Tuning an antibody against a putative endoribonuclease L-PSP

The antibody covers a largely helical surface, with adjoining loops, on a putative endoribonuclease L-PSP from Actinomycetes. Acidic and basic side chains crowd together there, beside a small hydrophobic patch. All structures and effects on binding here come from computation, not experiment.

Target: MAVSGQVPVDADGAVVGIDDPERQMRQVFHNLGVALAAAGSGFDRLLRITVYLTDLADLAVFRQVRDEHLDPAELPASSLVQVAGLVNPAFRVEIDALAAR

Starting antibody Fv: VH: EVQLVESGGGLVQPGGSLRLSCEASEITLQIYYMNWVRQAPGKGLEWVSIILLSGKTFYADSVKGRFTISRDNSKNTMYLQMNSLRAEDTAVYYCAREENPEIIDFWGQGTLVTVSS VL: QSVLTQPPSVSAAPGQKVTISCSGSSSNVRISYLSWYQQLPGTAPKLLIYDANKRPSGIPDRFSGSKSGTSATLGITGLQTGDEADYYCGTQGTGKREVVFGGGTKLTVL

Predicted structure:
């Protein structure tokens, strides 16, 4: 199953963590977990993720927050790329995924 | 309406064990980060433990190795297994939800644990 | 010893304004994530302010929050006797999945 790209918005759709990549990344991982659960899946069922960053300086923060949510010994396949921008200029990160059910 | 109901508190001797439960209604615990926070009588709030959506868990240093947080999604219930209890563990224990990460937005009413000879 | 420092008590008359400070070290806490909680006597804490300055639905606008540097401030205007409570700041620890609370401030409305 494919999970649409998750962006740093809260449950009301408001942008969180403006200029704060750590806050944005925690919100995105949370939103990913919610989407996985709604589809009968979970973080332990991830096959791969694609990570879109607007600034590669955020890479260390991404790895920190990833390790809060994923088991470092059993990471999914991943691609991480820098992009020129995301649909909202305040977004620093977006993550999509493939997961088993 | 959302409810978080803690249970399992009581009087226990030092070195004993208790298991606390937090049953949720009108929300599915699986999609929230869930915390235990405690408050000793007449004292302030102290964070105890969190369980993330992934099932990963983290603990305050004061309880590491003695307390275990867990979740049973089929029962919509979170647990705190407390072993090797000490007098300083005496507190009201609250279960607390993070609807969004890092923001505790809802608290249960708490269950009292008293550790005394 | 708390890494978030609050005054132990504040007081003011009904109808007045009060502020409660919460100070931390930037190396251990993230003030941008800071929340304020109200705990009325004999009750569980209740979220009052999140992300330093945002109000959840149902919290009146006479409660406000602000931040500067490693410090946050809760403001309460139009004080009512029902505002007598303990107030706690809390935030995410830096680089850890833990919540750090201030020591609490008792508000007395005289």
């Amino acid at each position: 199953m494919a999970v649409s790209g998750q962006v740093p918005v809260d449950a009301d759709g408001a942008v969180v963590g403006i200029d704060d990549p750590e806050r944005q990344m925690r919100q995105v991982f949370h939103n990913l977990g919610v989407a996985l659960a709604a589809a009968g899946s979970g973080f332990d069922r991830l096959l791969r993720i694609t990570v879109y960053l607007t600034d590669l300086a955020d890479l260390a923060v991404f790895r920190q927050v990833r390790d809060e949510h994923l088991d470092p010994a059993e990471l999914p396949a991943s691609s991480l790329v820098q992009v020129a921008g995301l649909v909202n200029p305040a977004f620093r990160v977006e993550i999509d995924a493939l997961a088993a059910r | 309406e959302v409810q978080l109901v803690e249970s399992g508190g009581g009087l226990v001797q030092p070195g004993g064990s208790l298991r606390l439960s937090c049953e949720a209604s009108e929300i599915t615990l699986q999609i929230y980060y869930m915390n235990w926070v405690r408050q000793a009588p007449g004292k302030g709030l102290e964070w105890v433990s969190i369980i993330l959506l992934s099932g990963k868990t983290f603990y305050a240093d004061s309880v590491k190795g003695r307390f275990t947080i867990s979740r049973d999604n089929s029962k919509n219930t979170m647990y705190l297994q407390m072993n090797s209890l000490r007098a300083e563990d005496t507190a009201v224990y609250y279960c607390a939800r993070e609807e969004n990460p890092e923001i505790i937005d809802f608290w249960g009413q708490g269950t009292l644990v008293t550790v005394s000879s | 010893q708390s890494v978030l420092t609050q005054p132990p008590s504040v007081s003011a008359a009904p109808g007045q304004k009060v502020t409660i400070s919460c100070s931390g070290s930037s190396s251990n806490v993230r003030i941008s994530y800071l929340s304020w909680y109200q705990q009325l006597p004999g009750t569980a804490p209740k979220l009052l302010i999140y992300d330093a300055n945002k109000r959840p639905s149902g919290i009146p606008d006479r409660f406000s929050g602000s931040k500067s540097g490693t410090s946050a401030t809760l403001g309460i205007t139009g004080l009512q006797t029902g505002d007598e409570a303990d107030y706690y700041c809390g935030t995410q620890g830096t680089g850890k999945r833990e919540v750090v609370f201030g020591g609490g401030t008792k508000l007395t409305v005289l």

Binder residues are marked HC (heavy chain) or LC (light chain), and unmarked residues belong to the target. Numbering is sequential along each chain. Each trial is compared with the reference, the best design so far.

Trial 1. LC Y33F removes the hydroxyl from a CDR-L1 tyrosine that rests against D20 and R23. If we can afford only predicted improvements, does it qualify? Prediction: it does not; binding is flat. The phenylalanine touches G17 and D20, while HC I103 picks up R23. The hydroxyl appears dispensable.

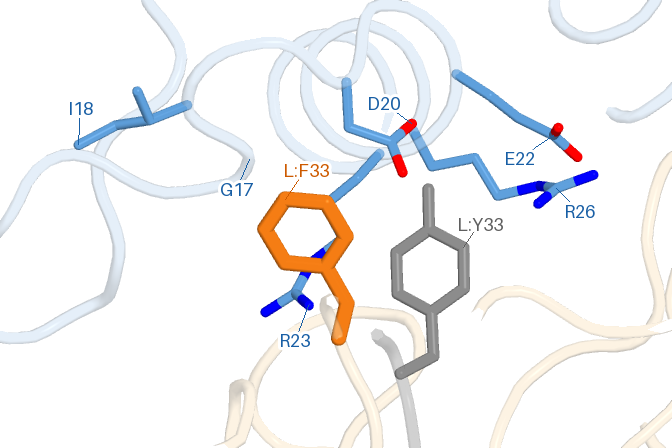
LC Y33F near G17, D20 and R23, with the old side chain gray, the new one orange and target residues blue. Throughout, dashed lines are the polar contacts of just the one model drawn; the text goes by what most predictions agree on, which may be fewer bonds.

Trial 2. LC D51Y replaces a CDR-L2 aspartate that forms a salt bridge with R23. Is this deleterious? Prediction: no, it is advantageous. The tyrosine hydrogen-bonds to D10 and lies against V16, and HC E99 gains contact with A11. Reaching this target loop seems worth more than the salt bridge. This variant becomes the reference.

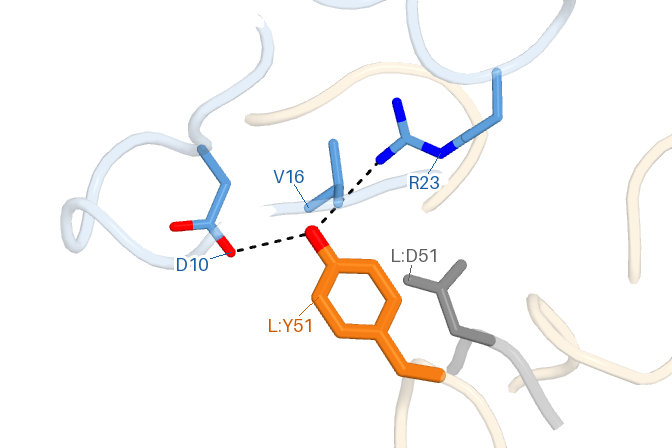
LC D51Y with D10, V16 and R23.

Trial 3. HC S54N enlarges a CDR-H2 serine nestled against F43 and H69. Would that hurt? Prediction: yes, badly. No reliable bound arrangement emerges, so new contacts cannot be read. There may be too little room for the amide.

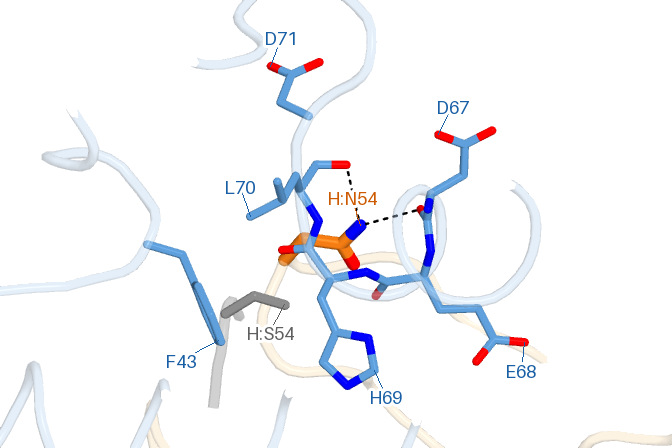
HC S54N near F43, E68 and H69.

Trial 4. HC L53V shortens a leucine that touches H30, G33 and V34. Which way does affinity move? Prediction: neither way. The valine meets F43 and H69 and makes a backbone hydrogen bond with E68, while HC I31 takes over G33 and V34. This rearrangement probably offsets the lost contacts.

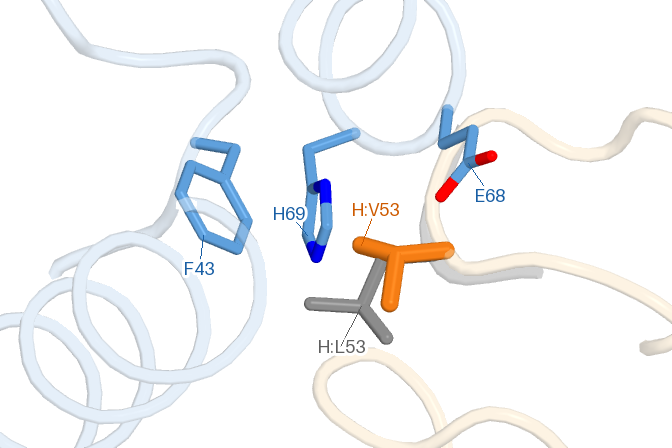
HC L53V with F43, E68 and H69, the old binder overlaid on the new pose.

Trial 5. LC Y51Q puts a flexible amide in place of the tyrosine contacting D10 and V16. Up, down or flat? Prediction: down. Glutamine only grazes D10, V16 and R23. The rigid ring probably supplies both a surface for V16 and a well-placed hydroxyl for D10.

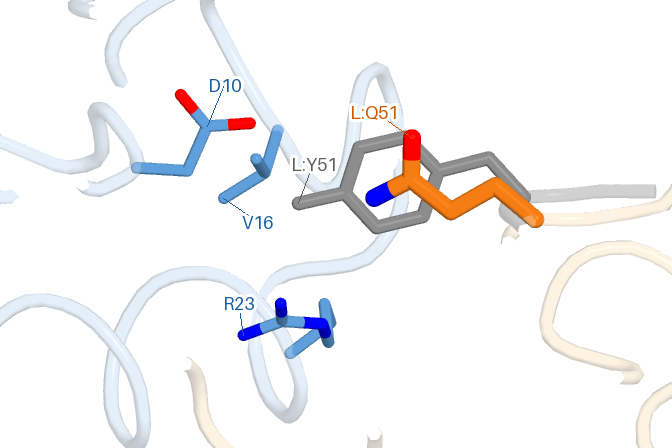
LC Y51Q with D10, V16 and R23.

Trial 6. LC G95A adds a methyl group to a CDR-L3 glycine that brushes E22 and Q64. Does it earn a place as an improvement? Prediction: no; binding stays level. The alanine finds no lasting partner, and LC R97 loses contact with E68, apparently at little cost.

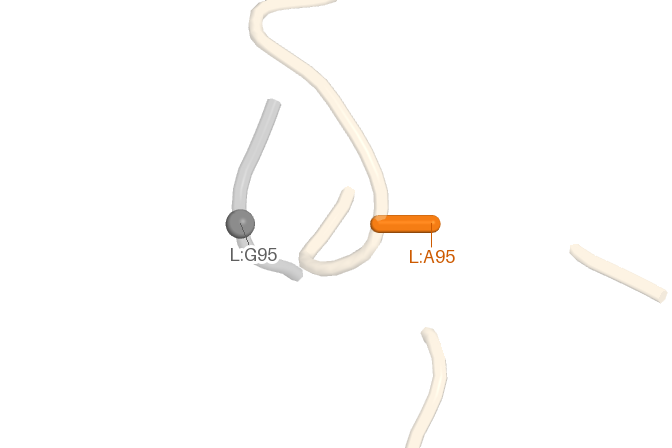
LC G95A, the old binder overlaid on the new pose, with no target residue close enough to draw.

Trial 7. HC L53K brings a positive charge to the leucine's place beside H30, G33 and V34. Is it harmful? Prediction: yes, binding weakens. The binder shifts, and the lysine lies against F43 and hydrogen-bonds to H69. Valine makes similar contacts without a penalty, so the charge or length of lysine may be what suits this patch poorly.

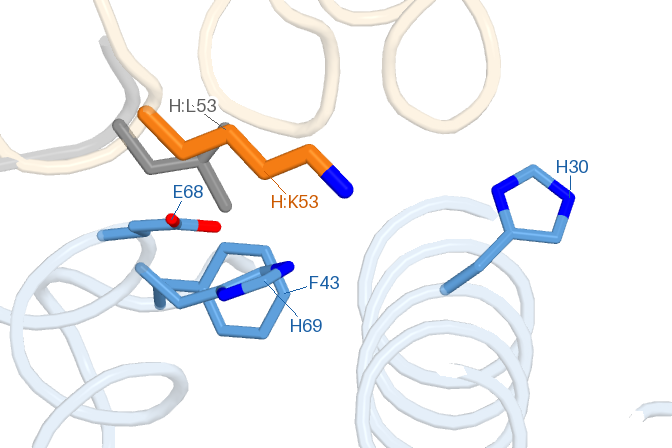
HC L53K with H30, F43, E68 and H69, the old binder overlaid on the new pose.

Trial 8. HC E98Y puts an aromatic ring at a CDR-H3 position that only skims H30. Would the binder hold less well? Prediction: yes, far less well. The model yields no dependable complex. The glutamate's slight target contact cannot explain this; perhaps it supports the loop's shape.

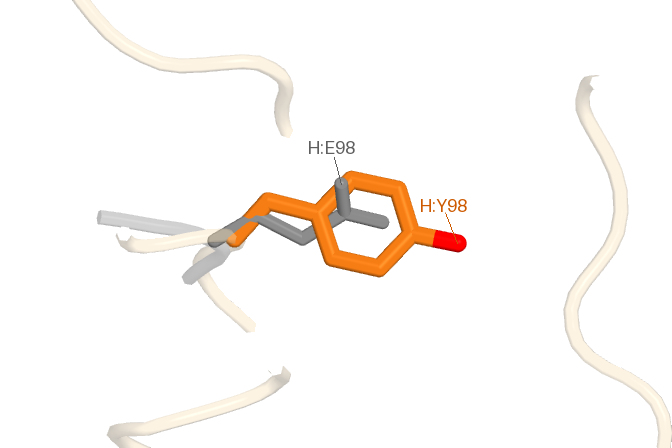
HC E98Y overlaid on the earlier design's pose, with no target residue close enough to draw.

Trial 9. HC N100S trims an asparagine that touches D10 and hydrogen-bonds to Q27 and the backbone of A11. In which direction does affinity shift? Prediction: downward. Serine makes only glancing contacts, and the salt bridge from HC E102 to R26 also disappears. It is probably too short to link the target's loop and helix.

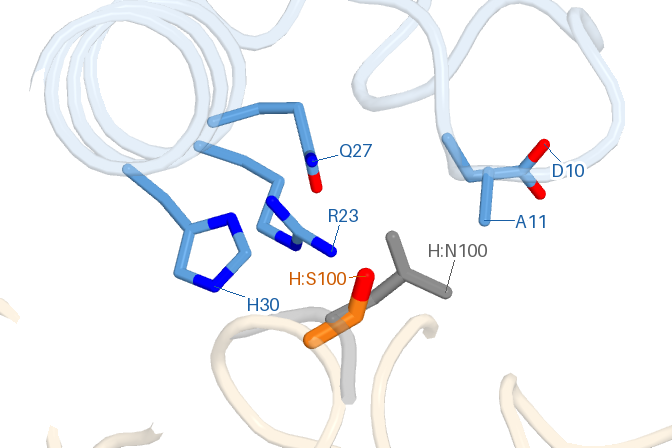
HC N100S with D10, A11, Q27 and H30.

Trial 10. HC S54R places a long, charged side chain where serine meets F43 and H69. Does binding rise, fall or hold? Prediction: it falls steeply. As with asparagine, no trustworthy pose is found. Two chemically different, larger replacements now point to a limit on size.

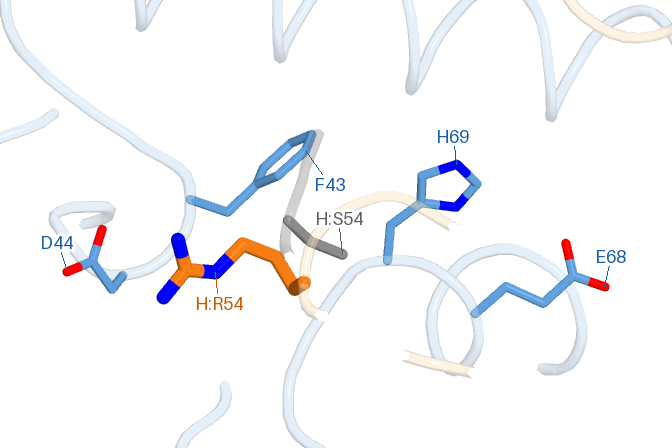
HC S54R near F43, D44, E68 and H69.

Trial 11. LC Y33D substitutes an acid for the tyrosine, which in this reference touches R23 and G17 and hydrogen-bonds to the G17 backbone. Does it count as a gain? Prediction: no; binding is about the same. The aspartate forms a salt bridge with R23 but sits close to D20, so attraction and repulsion may cancel.

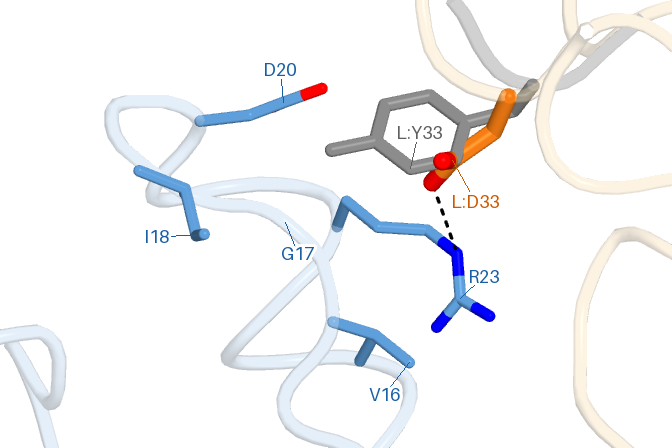
LC Y33D with G17, D20 and R23.

Trial 12. HC P101L replaces a proline that sits against R26, Q27 and H30 and hydrogen-bonds through its backbone to R23. Is this detrimental? Prediction: yes, severely. Leucine keeps R26 and Q27 but loses H30 and the hydrogen bond, and several CDR-H2 contacts vanish. Proline's compact ring may hold the loop in a shape that fits this helix.

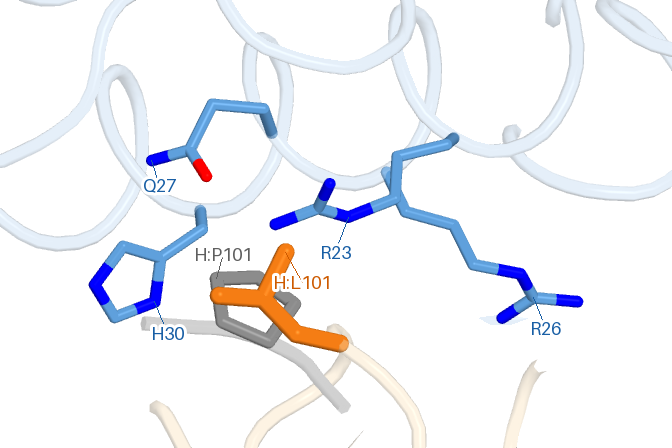
HC P101L with R23, R26, Q27 and H30.

Trial 13. LC K96F makes an aromatic residue of a CDR-L3 lysine that hardly reaches R26. Would that hurt the interaction? Prediction: yes, it does. The ring settles against R26, but HC contacts with D10, A11 and H30 are lost. One local gain apparently disturbs the fit elsewhere.

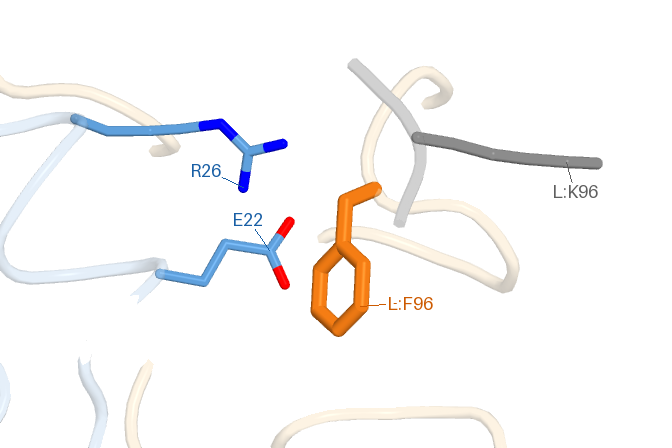
LC K96F with E22 and R26.

Trial 14. LC G93E adds an acidic side chain at a CDR-L3 position with no persistent target contact. Where does affinity go? Prediction: upward. The glutamate has no steady target partner either, while LC Y33 trades its G17 contacts for a hydrogen bond to D20. The contacts do not clearly explain the gain, which may be indirect. This becomes the reference, with LC D51Y retained.

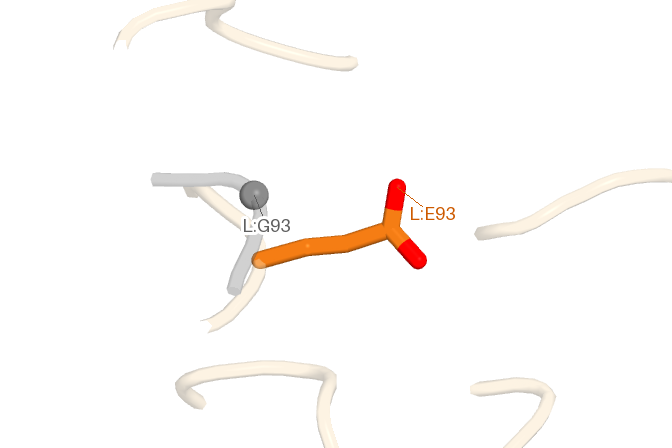
LC G93E, with no target residue close enough to draw.

Trial 15. LC Y33S shrinks the tyrosine, which now hydrogen-bonds to D20 and rests on D20 and R23. Up, down or flat? Prediction: up. Serine scarcely touches R23, but LC S32 now hydrogen-bonds to D20 and LC R30 lies against E22. A small, neutral residue may let its neighbours settle without the repulsion that aspartate brings. The change joins the reference.

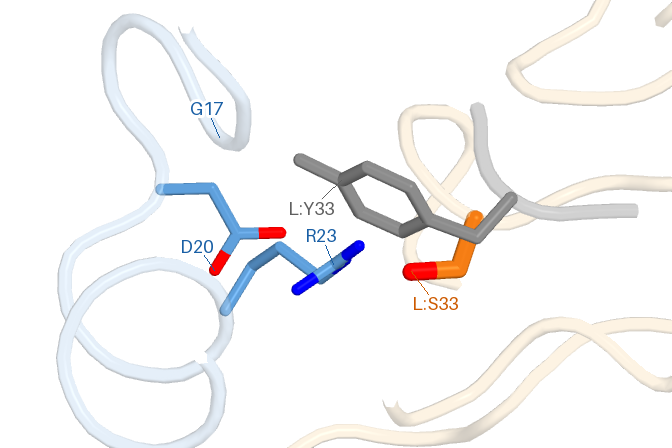
LC Y33S with G17, D20 and R23.

Trial 16. HC P101V exchanges the proline contacting R23, R26, Q27 and H30 for a compact, branched residue. Is it an improvement worth keeping? Prediction: no; binding drops sharply. Valine keeps the proline's contacts, yet hydrogen bonds from HC N100 to Q27 and from HC S54 to the E68 backbone are lost. Together with leucine, this suggests that proline's backbone constraint matters beyond its own contacts.

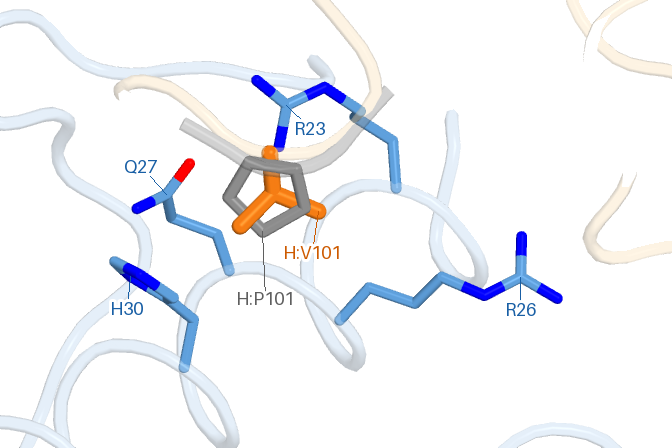
HC P101V with R23, R26, Q27 and H30.

The best design overall carries LC Y33S/D51Y/G93E. It is predicted to bind far better than the starting antibody, with a confidently modelled interface.

Final design: VH: EVQLVESGGGLVQPGGSLRLSCEASEITLQIYYMNWVRQAPGKGLEWVSIILLSGKTFYADSVKGRFTISRDNSKNTMYLQMNSLRAEDTAVYYCAREENPEIIDFWGQGTLVTVSS VL: QSVLTQPPSVSAAPGQKVTISCSGSSSNVRISSLSWYQQLPGTAPKLLIYYANKRPSGIPDRFSGSKSGTSATLGITGLQTGDEADYYCGTQETGKREVVFGGGTKLTVL

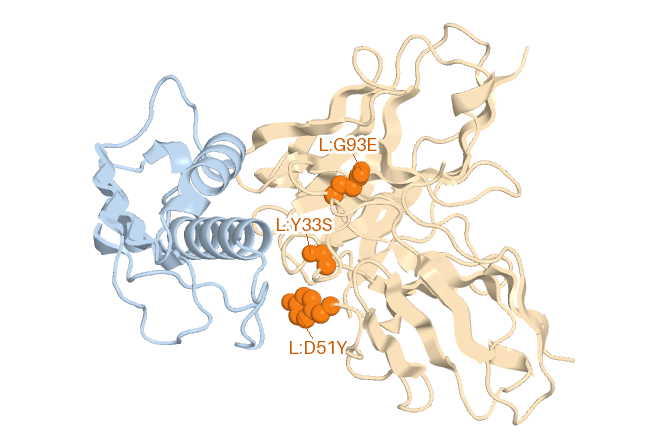
The whole final complex, with the target pale blue, the binder pale orange and side chains that differ from the start as orange spheres.

What does this target want from a binder? The predictions favor a CDR-H3 that keeps HC P101 against the helix bearing R23, R26, Q27 and H30, with the amide of HC N100 linking A11 and Q27. HC E102 pairs with R26 in the model, though it is never varied here. In CDR-H2, they favor a small serine at HC 54 beside F43 and H69, and an aliphatic leucine or valine at HC 53.

On the light chain, the predictions favor tyrosine at LC 51 to reach D10 and V16, glutamate at LC 93, and serine at LC 33, whose neighbours LC R30 and LC S32 engage the acidic D20 and E22. They argue against larger residues at HC 54, lysine at HC 53, shortening HC N100 or replacing HC P101, and against aromatic rings at HC 98 or LC 96, even though those positions make little contact with the target.